A helical minibinder against an archaeal peroxiredoxin

We start with a minibinder of 90 residues, which rests three helices against its target, a peroxiredoxin family protein from Archaea.

Here is the starting design: VSEEDLAKVTNVFAVAYDKYGGDQMSDEQLERLFSLVRMVLVVAQEQGVSPEKAIRRAKRILKDAFLRARAAGSVDLEEEEAAIRRALAQ

And here is the target: MFLFCLLQRLSMAKKMFVKFVSDPAHDRMKSIVGLACAAQAVNDGHDVSVFFAAAGVRLLDPQFLVELESQMGADSTMVHGFMDALLDGADLHCSFGSVKATLGHSEGDGALYVPDDKIAWSGPPGVVALSTASDVQLVY

Backbone model:
Amino acid sequence: MFLFCLLQRLSMAKKMFVKFVSDPAHDRMKSIVGLACAAQAVNDGHDVSVFFAAAGVRLLDPQFLVELESQMGADSTMVHGFMDALLDGADLHCSFGSVKATLGHSEGDGALYVPDDKIAWSGPPGVVALSTASDVQLVY
Amino acid sequence: VSEEDLAKVTNVFAVAYDKYGGDQMSDEQLERLFSLVRMVLVVAQEQGVSPEKAIRRAKRILKDAFLRARAAGSVDLEEEEAAIRRALAQ
Repeated sequence: MFLFCLLQRLSMAKKMFVKFVSDPAHDRMKSIVGLACAAQAVNDGHDVSVFFAAAGVRLLDPQFLVELESQMGADSTMVHGFMDALLDGADLHCSFGSVKATLGHSEGDGALYVPDDKIAWSGPPGVVALSTASDVQLVY
Repeated sequence: VSEEDLAKVTNVFAVAYDKYGGDQMSDEQLERLFSLVRMVLVVAQEQGVSPEKAIRRAKRILKDAFLRARAAGSVDLEEEEAAIRRALAQ
């Protein structure tokens, strides 16, 4: 009985892989929707992995997050709320090459919104491993 | 404590079971660990923590509970309750 009930719950929870690759400076609403959906998946109890790569790493820039959020309203906390939900409940991955190329920061220098020890640093092999292990993929 | 929120924390438990060796544990250990699902939500309610915050914090809470149970070979519910209270108070 217990094992059968647990196996049913495992089939309800999905392994979700959410990629942020698009430039949020170019399409801010796409990125905000992506953050909201990833946060909702975490709040629903799914197994969420998030990967920031290419221009999507701008979402890890603290100053960019402030600018992005201000565009949602003068007193909005929505964007930081989504990011904090992901920090609490998702496995976070990032491309080191993308951070250096886009933001000019080195791995582990503490410049990102997310603590360095909360990031699994990876690249194309990590993306493929997460993709092939997931039930559902969302790309923003 | 709503049935909907229990279902969501049960999802988090099921994920932890799969990731952290639940298939290597006795039914007694698993029943004790599973009792933490409701405890997370009860403690959250007592502390004024929203169900959404409790559900997302449950990922780390249950991971650590599984790892402690594997290391100790047993489940100490008093220790686990104290850990839940600390995790939700932050």

The binder's first helix runs along the target's N-terminal segment and past its Asp44, Gly45 and Asp47. The second brings Leu30 and Phe34 against the target's Phe2, and the third presents basic side chains to the target's Asp88 and Asp91. All the structures are computer models, and the effects on binding are predicted from them rather than measured. Each design is made from the best one so far, which I call the template.

The first design changes arginine 57 to lysine. This variant is predicted to bind about as well as the template. Both side chains lie against the target's Asp88 and form a salt bridge with it, so either positive group seems to serve. We keep the arginine.

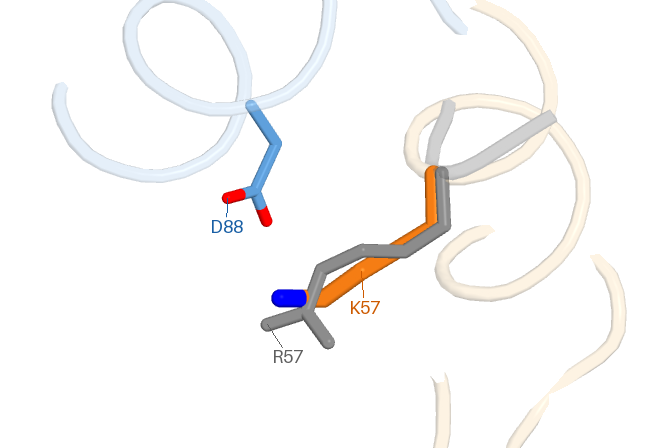
Arginine 57 to lysine beside the target's Asp88, with the old side chain gray, the new one orange and the target blue. Throughout, dashed lines are the polar contacts of just the one model drawn; only those that persist from model to model count as bonds in the text.

Next come valine 15 to serine and alanine 71 to glutamate. For predicted binding, the pair is inconsequential. Val15 rests on the target's Asp47, whereas the smaller serine only grazes it and Ala13. Position 71 has no stable contact either way. Hydrogen bonds to the target's Arg9 disappear, perhaps offset by a new one from the binder's Lys59 to the backbone of the target's Val48. Neither substitution is kept.

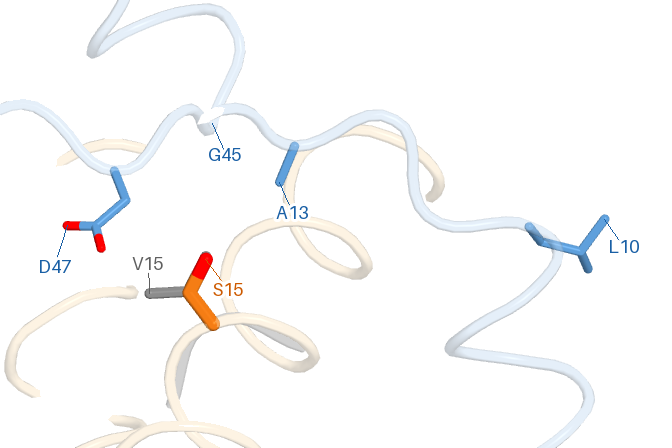
Valine 15 to serine, near the target's Ala13 and Asp47.

Now we change arginine 56 to asparagine. In the model, this form performs better than the template. The arginine touches the target's Ala85 and pairs with its Asp88. Asparagine gives up that salt bridge but stays on Ala85, reaches the target's Val42 and hydrogen bonds to its Asn43, as the backbone of the binder's Glu52 now does too. A short amide apparently fits this spot well enough to outweigh some polar contacts lost from the first helix. This becomes the template.

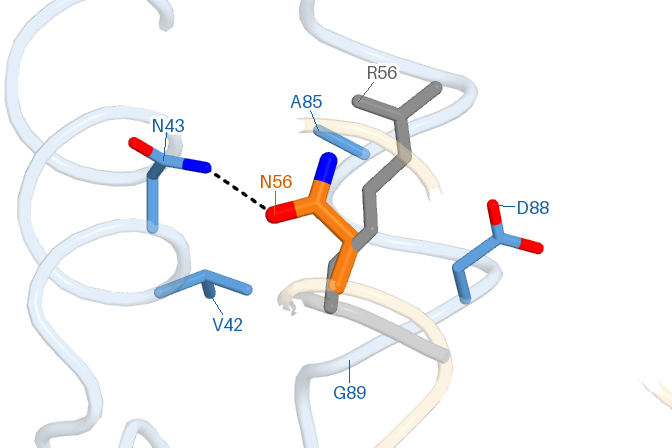
Arginine 56 to asparagine, among the target's Val42, Asn43, Ala85 and Asp88.

At the same position, we take asparagine 56 to valine. This variant is expected to bind far less avidly, and we discard it. Valine's side chain cannot hydrogen bond to the target's Asn43, which may matter, but the model finds no reliable placement for the binder, so we have no new contacts to inspect.

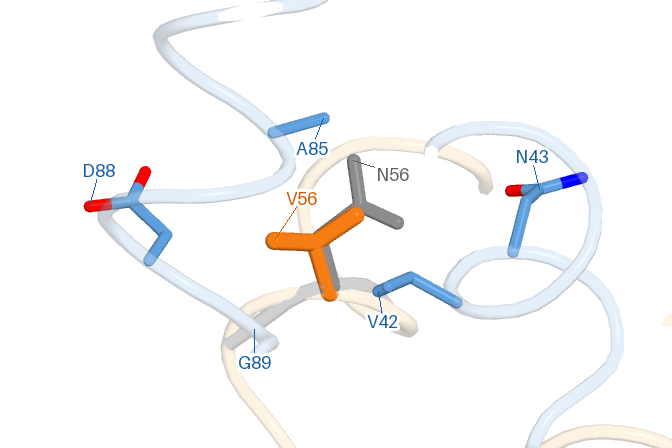
Asparagine 56 to valine, with the target's Val42, Asn43 and Ala85.

The next design combines lysine 19 to glutamate with lysine 59 to leucine. For predicted binding, this is very harmful. In the template, both lysines form salt bridges with the target's Asp47 and Asp91. The variant's position is uncertain, but removing one positive charge and reversing the other plausibly spoils the match to this acidic patch. We cannot divide the blame, and both lysines stay.

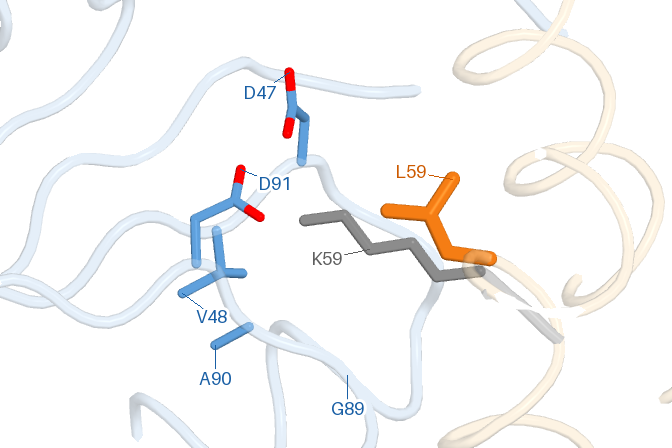
Lysine 59 to leucine, with the variant laid onto the earlier pose near the target's Asp47, Gly89 and Asp91.

On the first helix, we change lysine 8 to glutamine. This form performs far worse than the template in the prediction. Lysine hydrogen bonds to the target's Asn43 and leans on its Asp44; glutamine retains only the Asp44 contact. Losing that bond, along with a positive charge beside an aspartate, probably accounts for the drop. Lys8 remains.

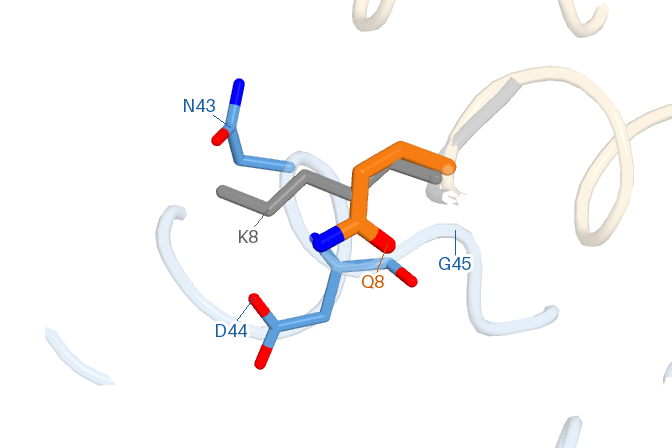
Lysine 8 to glutamine, beside the target's Asn43 and Asp44.

A turn along, we take asparagine 11 to serine. The variant is predicted to bind less avidly. Asparagine touches the target's Ala13 and Gly45 and hydrogen bonds to the backbone of its Asp44. Serine keeps only Gly45 and seems too short to span the gap, so we stay with asparagine.

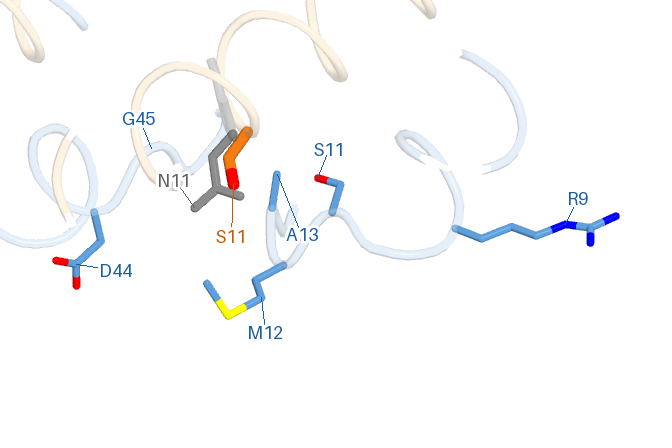
Asparagine 11 to serine, near the target's Ala13, Asp44 and Gly45.

Now consider leucine 30 to tyrosine with lysine 59 to methionine. The computed effect on binding is severely harmful. In the template, Leu30 only brushes the target's Phe2, while Lys59 bridges the target's Asp47 and Asp91. The variant has no dependable pose. The missing charge is a reasonable suspect, although the bulkier tyrosine could contribute. We keep neither.

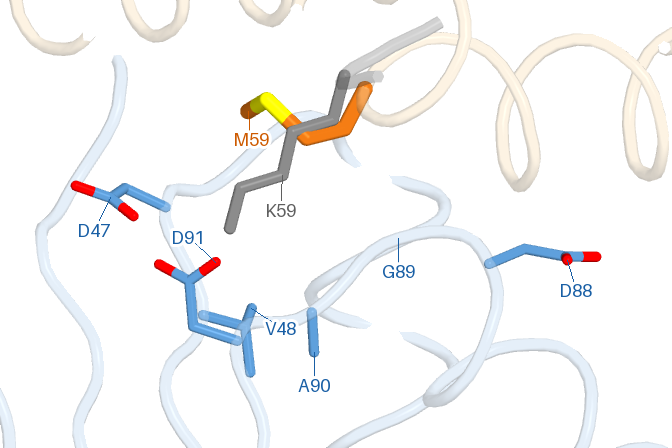
Lysine 59 to methionine, with the target's Asp47, Gly89 and Asp91.

We then pair alanine 7 to glutamine with glutamate 52 to glutamine. This form is predicted to perform better than the template. Alanine hardly reaches the target's Arg9, whereas Gln7 hydrogen bonds to the backbone of the target's Leu10 and lies against its Met12. Position 52 keeps its contacts with the target's Asn43, and the binder's Lys8 regains a salt bridge to the target's Asp44. Longer reach may help, as may shedding a negative charge near an acidic surface, but neither is tested alone. Both substitutions enter the template.

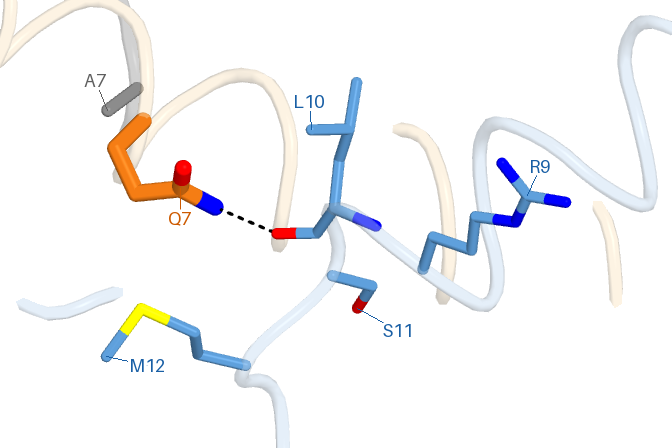
Alanine 7 to glutamine, alongside the target's Arg9, Leu10 and Met12.

From there, we change arginine 57 to glutamine. We expect this variant to bind far less avidly. The salt bridge to the target's Asp88 gives way to a glancing contact, and although the binder's Lys53 picks up that aspartate, it evidently does not compensate. Since lysine is tolerated at 57, charge looks like the requirement. Arg57 stays.

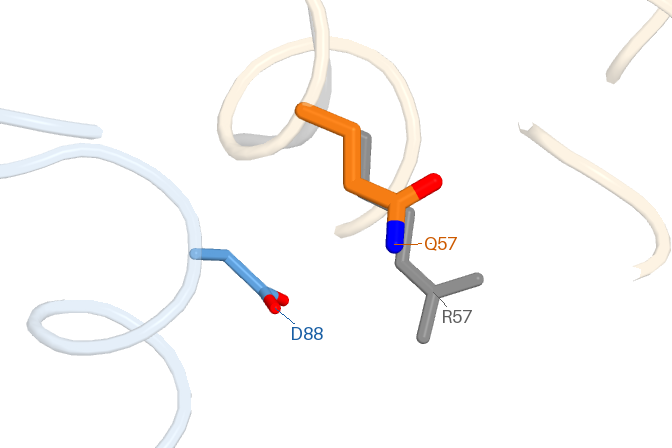
Arginine 57 to glutamine, beside the target's Asp88.

Next are lysine 8 to alanine and lysine 19 to histidine. For modelled binding, the combination is very harmful. The lysines pair with the target's Asp44, Asp47 and Asp91, while neither replacement holds a lasting contact, and the binder sits differently. These charges may therefore help to orient it. The template is unchanged.

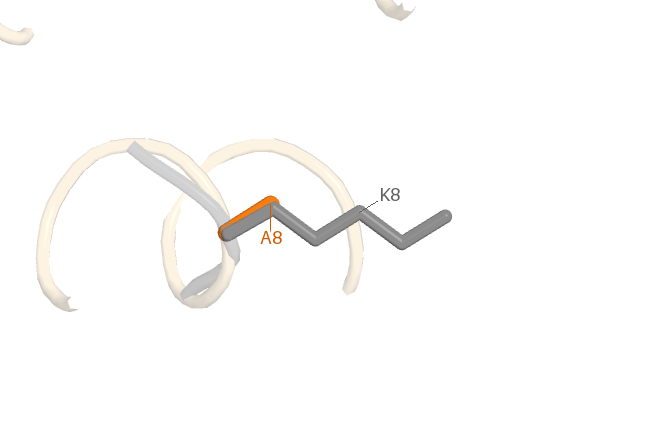
Lysine 8 to alanine, with the old binder laid onto the new pose and no target residue near enough to draw.

Another design joins phenylalanine 34 to isoleucine with asparagine 56 to tryptophan. In the model, it performs far worse, and we set it aside. Position 34 trades the target's Leu7 for its Leu3. Trp56 lies on the target's Ala85 and Asp88, leaving Val42, and the target's Asn43 loses its hydrogen bonds to binder positions 52 and 56. The large ring may not fit, though the isoleucine could share responsibility.

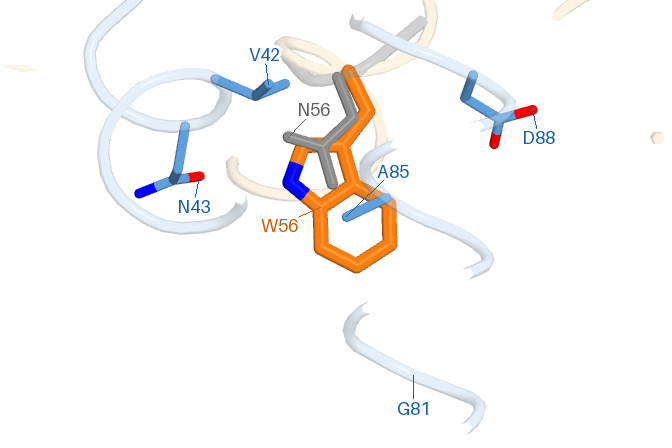
Asparagine 56 to tryptophan, among the target's Val42, Asn43, Ala85 and Asp88.

Now we take tyrosine 17 to methionine. This variant is predicted to bind more avidly than the template. Tyrosine touches only the target's Phe4, while methionine also reaches its Leu7 and Gln8. The binder's Asp23 settles against Phe4 too, and its Asp27 meets the target's Leu3, hydrogen bonding to the backbone. A flexible, nonpolar chain seems to let the target's N-terminal helix nestle closer. We carry this forward as the template.

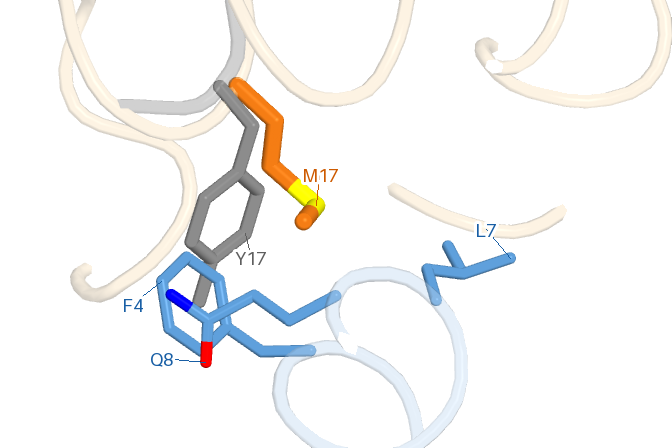
Tyrosine 17 to methionine, against the target's Phe4, Leu7 and Gln8.

In the adjoining binder loop, we change aspartate 23 to glutamate. For predicted binding, this makes little difference. Both acids rest on the target's Phe4, so the extra length appears to add nothing, and aspartate stays.

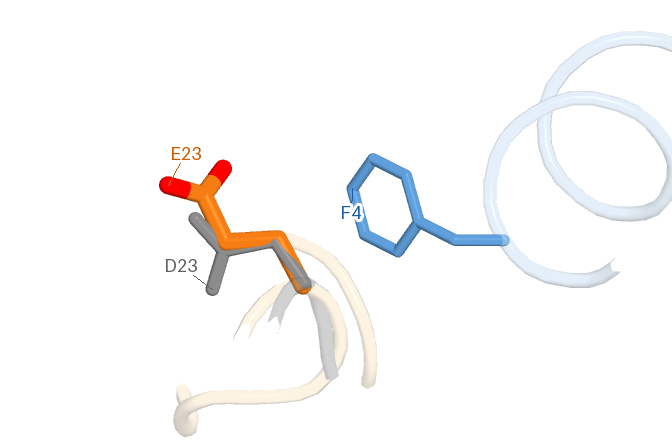
Aspartate 23 to glutamate, beside the target's Phe4.

We next change asparagine 56 to aspartate. This form is computed to perform far worse. Yet it still touches the target's Val42 and Ala85 and hydrogen bonds to its Asn43, and the binder's Thr10 gains a contact with the target's Leu10. The contacts do not explain the loss. My inference is that a negative charge is costly when partly buried near the target's Asp88. We retain asparagine.

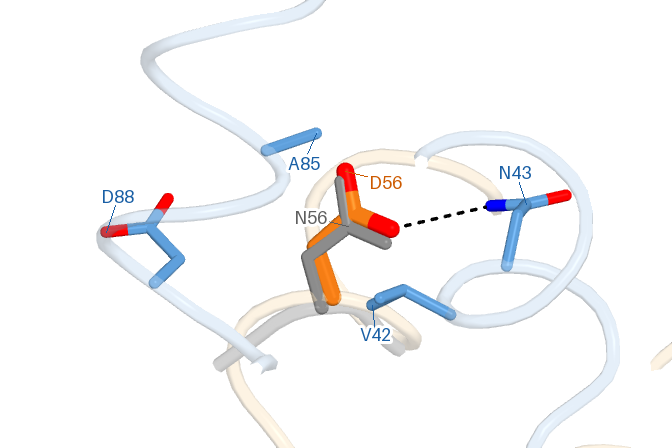
Asparagine 56 to aspartate, among the target's Val42, Asn43, Ala85 and Asp88.

Then we combine asparagine 11 to aspartate with methionine 17 to tyrosine. The variant is expected to bind far less avidly, and is not kept. Asp11 gains a hydrogen bond to the target's Ser11 but leaves its Ala13, Asp44 and Gly45. Tyr17 misses the target's Leu7, and binder positions 7, 23 and 27 also lose contacts. We have already seen tyrosine trail methionine; the size of this drop suggests that the aspartate adds a cost of its own.

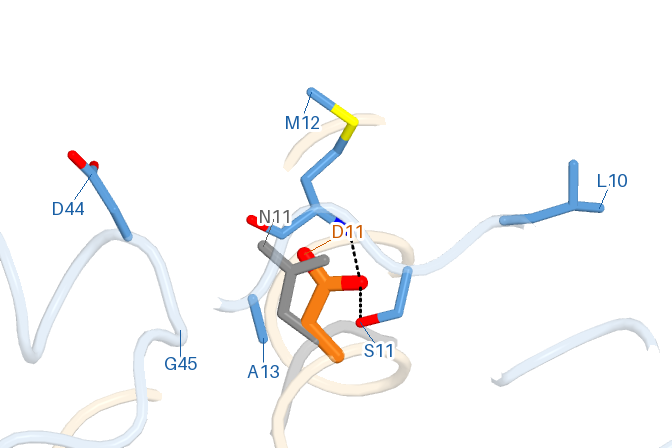
Asparagine 11 to aspartate, near the target's Ser11, Met12, Asp44 and Gly45.

The best design overall therefore carries alanine 7 to glutamine, tyrosine 17 to methionine, glutamate 52 to glutamine and arginine 56 to asparagine. It is predicted to bind far better than the starting design, and its interface is modelled with confidence.

Here is its sequence: VSEEDLQKVTNVFAVAMDKYGGDQMSDEQLERLFSLVRMVLVVAQEQGVSPQKAINRAKRILKDAFLRARAAGSVDLEEEEAAIRRALAQ

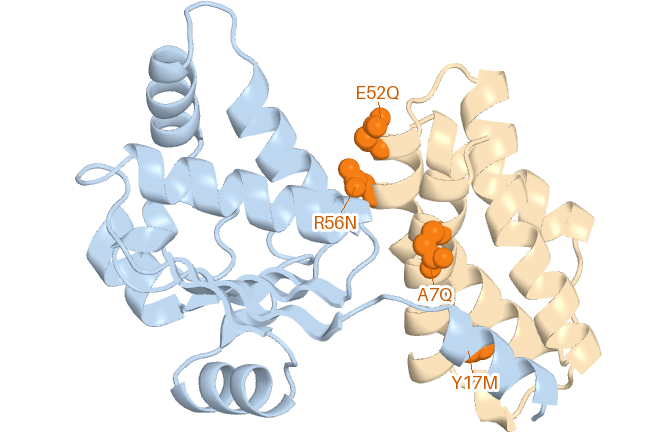
The final complex, with the target pale blue, the binder pale orange and the side chains that differ from the start as orange spheres.

So what does this target want? The predictions favor positive side chains at binder positions 8, 19, 57 and 59, facing the target's Asp44, Asp47, Asp88 and Asp91, with the cleanest evidence at 8 and 57. They favor asparagine at 11 and 56, a neutral amide sized to bond with the target's Asp44 backbone and its Asn43, respectively, and glutamines at 7 and 52, taken as a pair. Against the target's N-terminal helix, they favor a flexible, nonpolar methionine at 17, alongside the binder's Phe13, Leu30 and Phe34. They argue against removing those positive charges, shortening the side chain at 11, putting valine, aspartate or probably a bulky ring at 56, and bringing new acidic groups toward the target's aspartates.